Biochemist: The target is a bacterial plasmid stabilization protein.

Target sequence: MSKPLQVEVSALAAAQILAAEAWWRLNRPKAPNAIREELERASSLLATQPQIGTRARNVSLLGVRRLHLARIRYDVYYRVVAMPKQLEILAFWHTSRGINPPI

Starting minibinder: MFEEEFSIDEKFELLEKWIEENVSGKLKKAQLKIAKQLKKALKEMGVNKLTPTVFAIVVSDFFGQIAIENGDPKLPLSLEEVEEIMKKLQ

The predicted pose of the binder on its target:
Amino acid sequence: MSKPLQVEVSALAAAQILAAEAWWRLNRPKAPNAIREELERASSLLATQPQIGTRARNVSLLGVRRLHLARIRYDVYYRVVAMPKQLEILAFWHTSRGINPPI
Amino acid sequence: MFEEEFSIDEKFELLEKWIEENVSGKLKKAQLKIAKQLKKALKEMGVNKLTPTVFAIVVSDFFGQIAIENGDPKLPLSLEEVEEIMKKLQ
Repeated sequence: MSKPLQVEVSALAAAQILAAEAWWRLNRPKAPNAIREELERASSLLATQPQIGTRARNVSLLGVRRLHLARIRYDVYYRVVAMPKQLEILAFWHTSRGINPPI
Repeated sequence: MFEEEFSIDEKFELLEKWIEENVSGKLKKAQLKIAKQLKKALKEMGVNKLTPTVFAIVVSDFFGQIAIENGDPKLPLSLEEVEEIMKKLQ
């Protein structure tokens, strides 16, 4: 098993996650932790297997991949960077929105 | 470089005032309801202060999520719109 990458969450992604958690709390109260649960699973998986997502061709930033989280219907946008080598979570974006994340 | 946090109560008051003054009819009522719901949810989550940048993202994404749920393209406040609203009211 490879050593997990350190995971960093951008300010943009953190704010987007907060908005998603707020919405989920109000509108899906029977599963209030679903956003957090799915992000924990995704972060752990991506930290060891960052190549499992698909290339994100819908954003301006280079080297970005996305992973679809079907239970909650969000995509996680991320990339691996150097110096230090780490996983950056760049955006957290609902799959049904008609615009792309601003990255 | 680093943004200073502000009270969300103050900024939601400004956002609601802008909606009252600039939006009419059913859309005004819907947007005010959405703003009040978001403020309530944030406070219940223990979030009482945010930076201007984070506030604008949270508002625009929450409005965007509601717009998806309702299928109503007029409901959203975009990130750019929220940023402009906050600039005009400061």

Structural biologist: All the structures and binding effects here are computed, and would need confirming by experiment.

Biochemist: The first step is E44Y+D61A+E69V. The binder's Glu44 grazes target Arg25, Asp61 forms a salt bridge with target Arg97, and Glu69 rests on target Trp23. Should we consider this variant a downgrade?

Structural biologist: Yes, a large predicted downgrade. No reliable bound arrangement emerges, so the start remains our working design. Removing three acids facing an arginine-rich surface may cost electrostatic attraction, but no single mutation can be blamed.

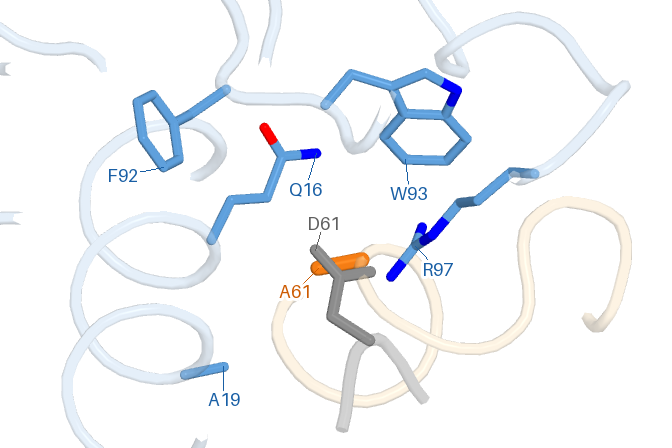
D61A near target Gln16, Trp93 and Arg97, with the old side chain gray, the new one orange and target residues blue. Throughout, dashed lines are the polar contacts of just the one model drawn; the discussion ignores those that don't recur across predictions.

Biochemist: Would D61N alone, removing the charge that pairs with target Arg97, change binding?

Structural biologist: No, predicted binding is essentially the same, and Asp61 stays. Asn61 hydrogen-bonds to that arginine, which suggests a neutral polar contact can stand in for the salt bridge.

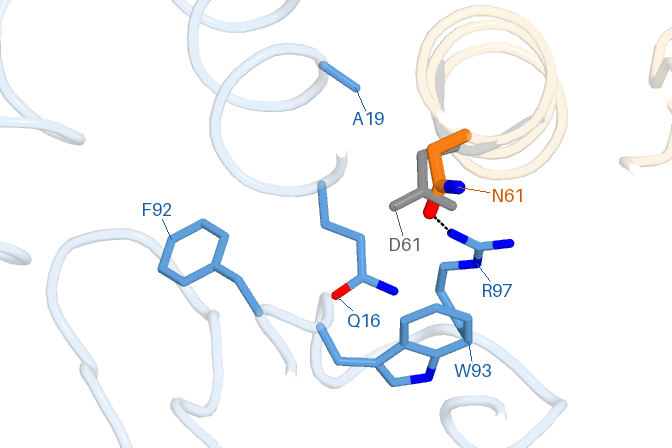
D61N beside target Gln16, Trp93 and Arg97.

Biochemist: Gln37, on the binder's second helix, just brushes target Leu26. What does Q37W do to affinity?

Structural biologist: It lowers predicted affinity and is dropped. Trp37 does pack against the leucine, normally a favorable pairing, so the contacts don't explain the loss.

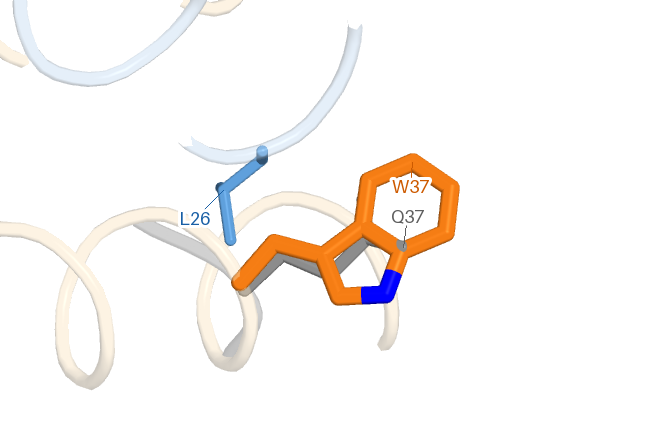
Q37W beside target Leu26.

Biochemist: Val54, on the binder's third helix, sits against target Ala15. Is V54A a downgrade?

Structural biologist: No, a predicted upgrade, and it enters the working design. Ala54 hardly reaches that alanine. Alanine favors helices more than branched valine does, and its smaller size may also let the neighbors settle more comfortably.

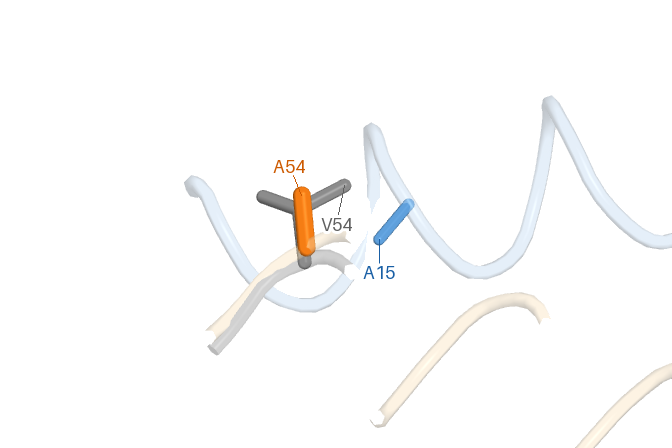
V54A beside target Ala15.

Biochemist: The binder's Ile66 leans on target Trp23. Would I66N bind any differently?

Structural biologist: Yes, it is predicted to bind more strongly, and we carry it forward. Asn66 only skims the ring. Perhaps a less bulky, polar side chain suits this side of the tryptophan, though no new bond accounts for the gain.

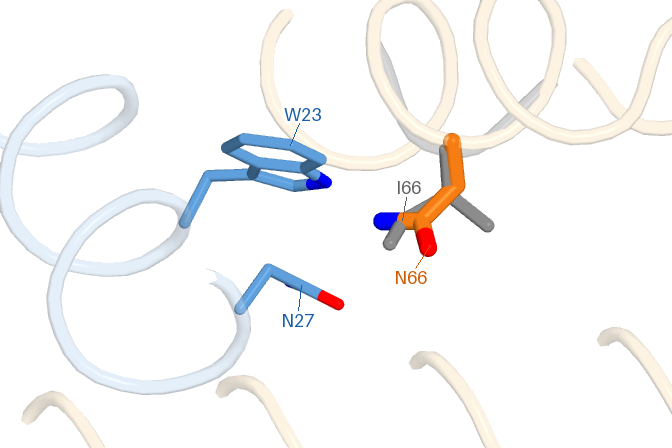
I66N near target Trp23 and Asn27.

Biochemist: Binder Gln65 lies against target Trp23, Tyr74 and His94, and hydrogen-bonds to the tyrosine. What does Q65M do to affinity?

Structural biologist: Nothing meaningful in the prediction, so it isn't adopted at this step. Met65 keeps the tryptophan and histidine contacts but loses the tyrosine, and binder Glu69 loses a salt bridge to target Arg73. Methionine's affinity for aromatic rings may offset those losses.

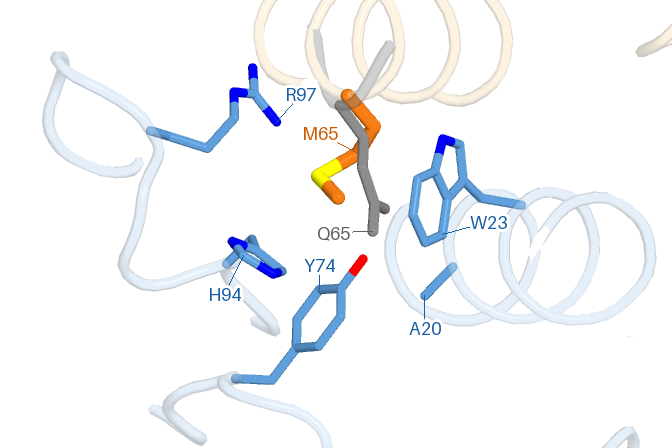
Q65M among target Trp23, Tyr74 and His94.

Biochemist: Binder Leu42 packs against target Leu18. Should L42M count as a downgrade?

Structural biologist: No, it is modelled as a lateral move, and Leu42 stays. Met42 makes no lasting contact with the target, so this particular packing probably contributes little.

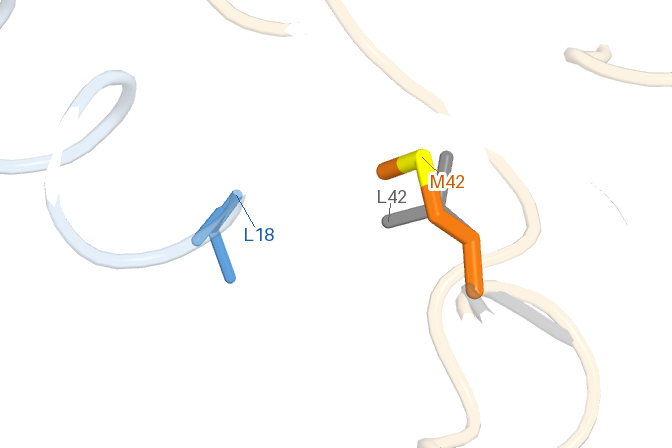
L42M beside target Leu18.

Biochemist: Next is I34Q+G64S+Q65M. Binder Ile34 and Gly64 have no consistent target contact, while Gln65 meets target Trp23, Tyr74 and His94 as before. Would binding differ?

Structural biologist: Yes, it is expected to be stronger, and all three join the working design. Gln34 still has no steady partner, Ser64 hydrogen-bonds to target Arg97, and Met65 touches all three rings. Binder Asn66 and Asn70 gain hydrogen bonds to target Trp23 and Asn27, respectively, while binder Phe62 leaves target Ala22. Since Q65M alone is neutral, the new hydrogen bonds are a plausible explanation, but the credit belongs to the combination.

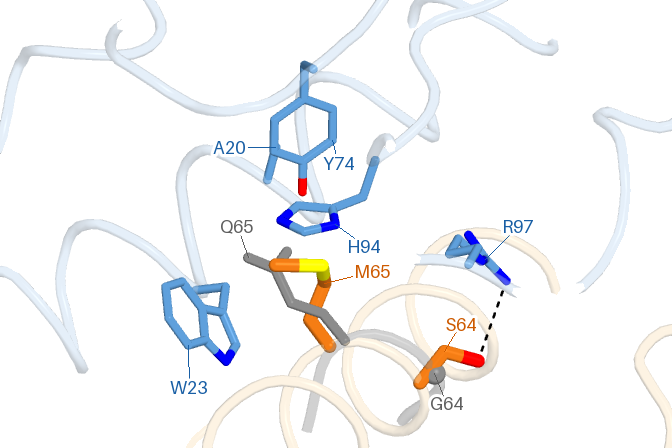
Q65M and G64S near target Trp23, Tyr74, His94 and Arg97.

Biochemist: Leu50, in a binder loop, is only marginally in contact with target Leu18. How does L50M affect affinity?

Structural biologist: Computed affinity holds steady, so we keep Leu50. Met50 makes an equally faint contact, and the position is probably too peripheral for such a mild swap to matter.

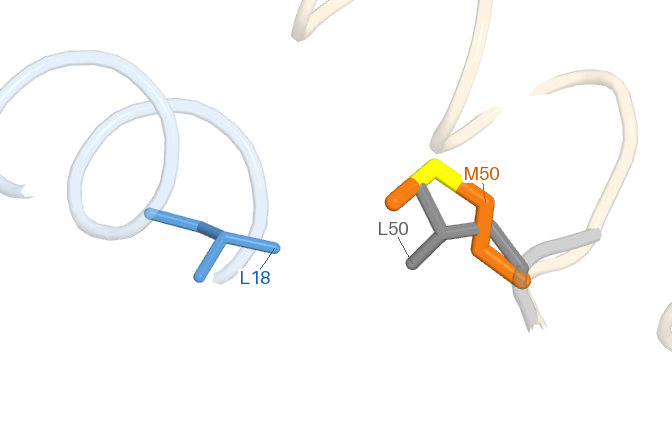
L50M near target Leu18.

Biochemist: Binder Asp61 pairs with target Arg97, and Met65 meets the three target rings. Binder Glu69 now rests on target Trp23, forms salt bridges with Arg28 and Arg73, and hydrogen-bonds to His94. Is D61Y+M65V+E69W a downgrade?

Structural biologist: Yes, a severe one by prediction, and it is discarded. The binder can't be placed with confidence, so the new contacts are unknown. Replacing two acids with large aromatics while shortening the methionine could spoil both charge pairing and fit, but we can't separate those effects.

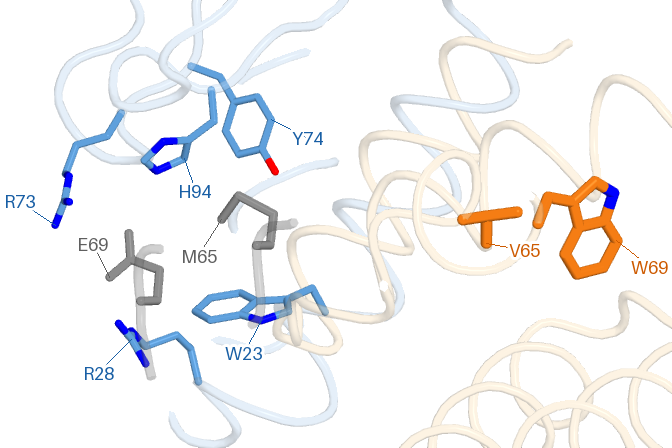
E69W and M65V, overlaid on the earlier design's pose, near target Trp23, Arg28, Arg73 and His94.

Biochemist: Binder Ala41 nestles against target Ala22 and Leu26. Would A41R alter binding?

Structural biologist: Yes, modelled binding is weaker, so Ala41 remains. Arg41 keeps both partners, and binder Gln37 and Phe62 gain packing on the same patch. However, binder Leu42 leaves target Leu18, and binder Glu44 loses its salt bridge to target Arg25. A long, positive side chain near that arginine may be unwelcome.

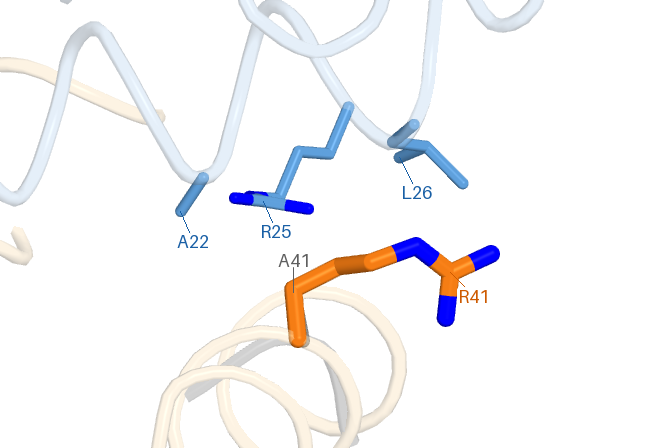
A41R near target Ala22, Arg25 and Leu26.

Biochemist: Binder Asn66 now hydrogen-bonds to target Trp23. What does N66S do to affinity?

Structural biologist: Nothing appreciable is predicted, and Asn66 stays. Ser66 makes the same bond, so either small polar residue seems adequate. Elsewhere, binder Phe62 regains target Ala22, while binder Asn70 loses its bond to target Asn27.

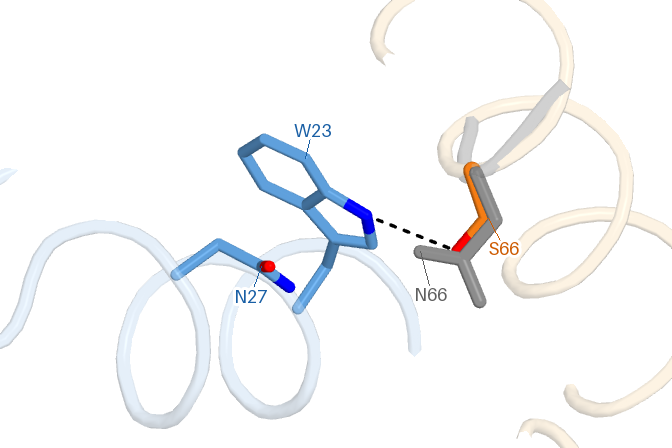
N66S near target Trp23 and Asn27.

Biochemist: Back to binder Asp61 and its salt bridge with target Arg97. Should we regard D61L as a downgrade?

Structural biologist: Yes, a predicted downgrade, and it is left out. Leu61 packs against target Gln16 and Ala19 instead, while binder Ile57 loses target Gln16 and binder Met65 loses target Tyr74. The greasy side chain may disturb neighboring packing while offering the arginine no polar partner.

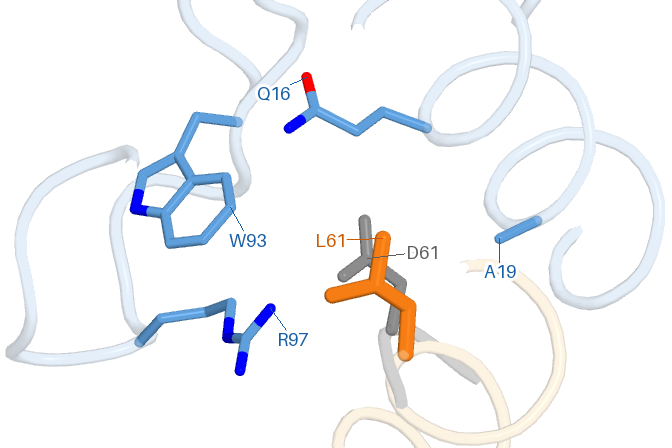
D61L near target Gln16, Ala19 and Arg97.

Biochemist: Would D61G, removing that salt-bridging side chain altogether, change binding?

Structural biologist: No, computed binding is about the same, so Asp61 is retained. Gly61 scarcely touches target Ala19 and Arg97, but binder Ser60 gains a hydrogen bond to the arginine and Ser64 packs against it. The serines may compensate, again suggesting that the salt bridge is replaceable.

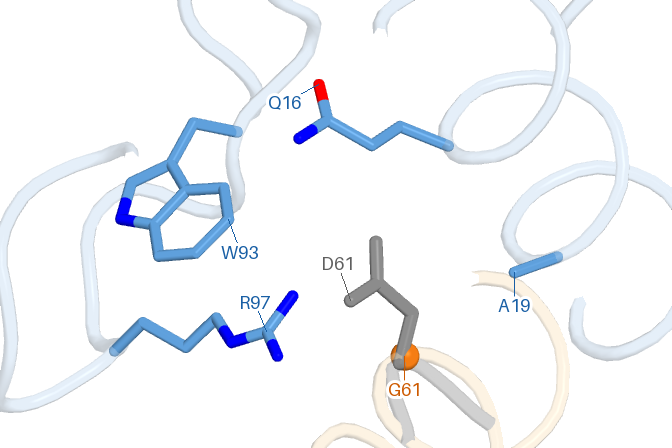
D61G near target Gln16, Ala19 and Arg97.

Biochemist: Binder Gln37 and Ser60 lightly touch target Leu26 and Arg97, respectively, and binder Phe62 lies against target Trp23 and Leu26. What does Q37H+S60A+F62Q do to affinity?

Structural biologist: It lowers predicted affinity sharply, and none is kept. His37 packs against the leucine, and Ala60 still just grazes the arginine. Gln62 touches the tryptophan and hydrogen-bonds to its backbone, but loses the leucine. Binder Ala41 also leaves target Ala22, and binder Glu69 and Asn70 lose hydrogen bonds to target His94 and Asn27. Losing an aromatic ring on a hydrophobic patch is a plausible cause, though F62Q is never tested alone.

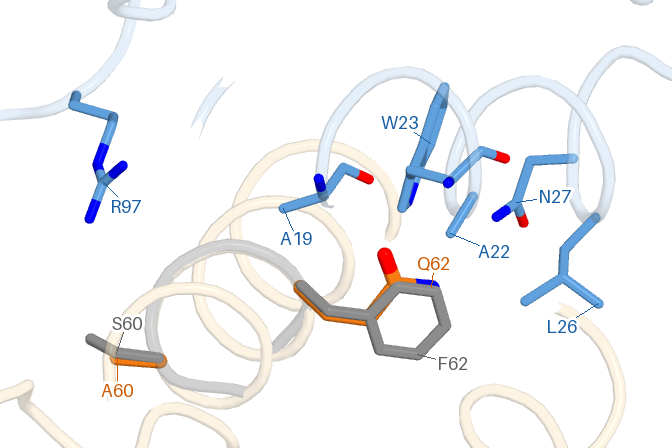
F62Q and S60A near target Trp23, Leu26 and Arg97.

Biochemist: Binder Ala41 contacts target Ala22 and Leu26, binder Thr53 has no regular target partner, and binder Asn66 bonds to target Trp23. Is A41P+T53K+N66S a downgrade?

Structural biologist: No, essentially a lateral move in the prediction, so the working design stands. Pro41 keeps only the alanine, Lys53 finds no stable contact, and Ser66 preserves the hydrogen bond. Binder Leu42 and Val58 leave target Leu18, and binder Glu44 loses its salt bridge, but new packing by binder Gln37, Met45 and Phe62 may compensate. A41R shares two of these losses, so they alone probably don't explain its result.

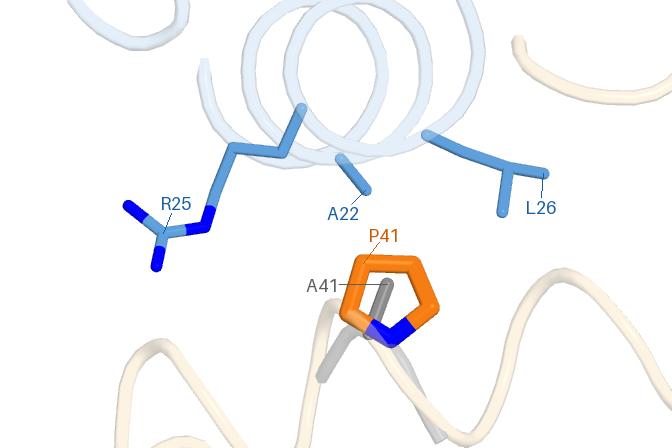
A41P near target Ala22, Arg25 and Leu26.

Biochemist: Which design comes out best overall?

Structural biologist: The one carrying I34Q+V54A+G64S+Q65M+I66N. It is predicted to bind far better than the start, with a confidently modelled interface.

Final sequence: MFEEEFSIDEKFELLEKWIEENVSGKLKKAQLKQAKQLKKALKEMGVNKLTPTAFAIVVSDFFSMNAIENGDPKLPLSLEEVEEIMKKLQ

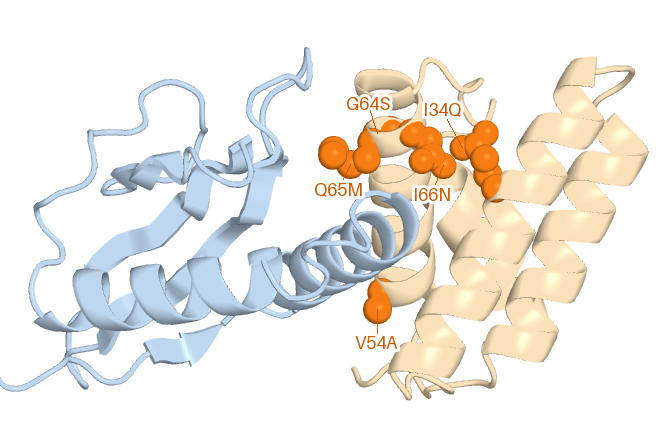
The final complex, with the target pale blue, the binder pale orange and side chains that differ from the start as orange spheres.

Biochemist: So what does this target want from a binder?

Structural biologist: The predictions favor a hydrophobic face along the target helix from Leu12 to Leu26, supplied by binder Ala41, Met45, Ile57, Val58 and Phe62, with a small alanine at 54. Around target Trp23, they favor keeping binder Phe62, with methionine or glutamine at 65 and a small polar residue at 66.

They also favor polar partners around that face: binder Glu69 for target Arg28, Arg73 and His94, binder Glu44 for target Arg25, binder Asn70 for target Asn27, and binder Ser64 and Asp61 for target Arg97. Position 61 tolerates asparagine or glycine, while the case for the other polar partners, and for Phe62, rests on modelled contacts and combined mutations.

The predictions argue against leucine at binder position 61, arginine at 41, tryptophan at 37, and stripping several interface acids at once. Extra bulk or hydrophobic contact alone doesn't reliably raise predicted affinity here.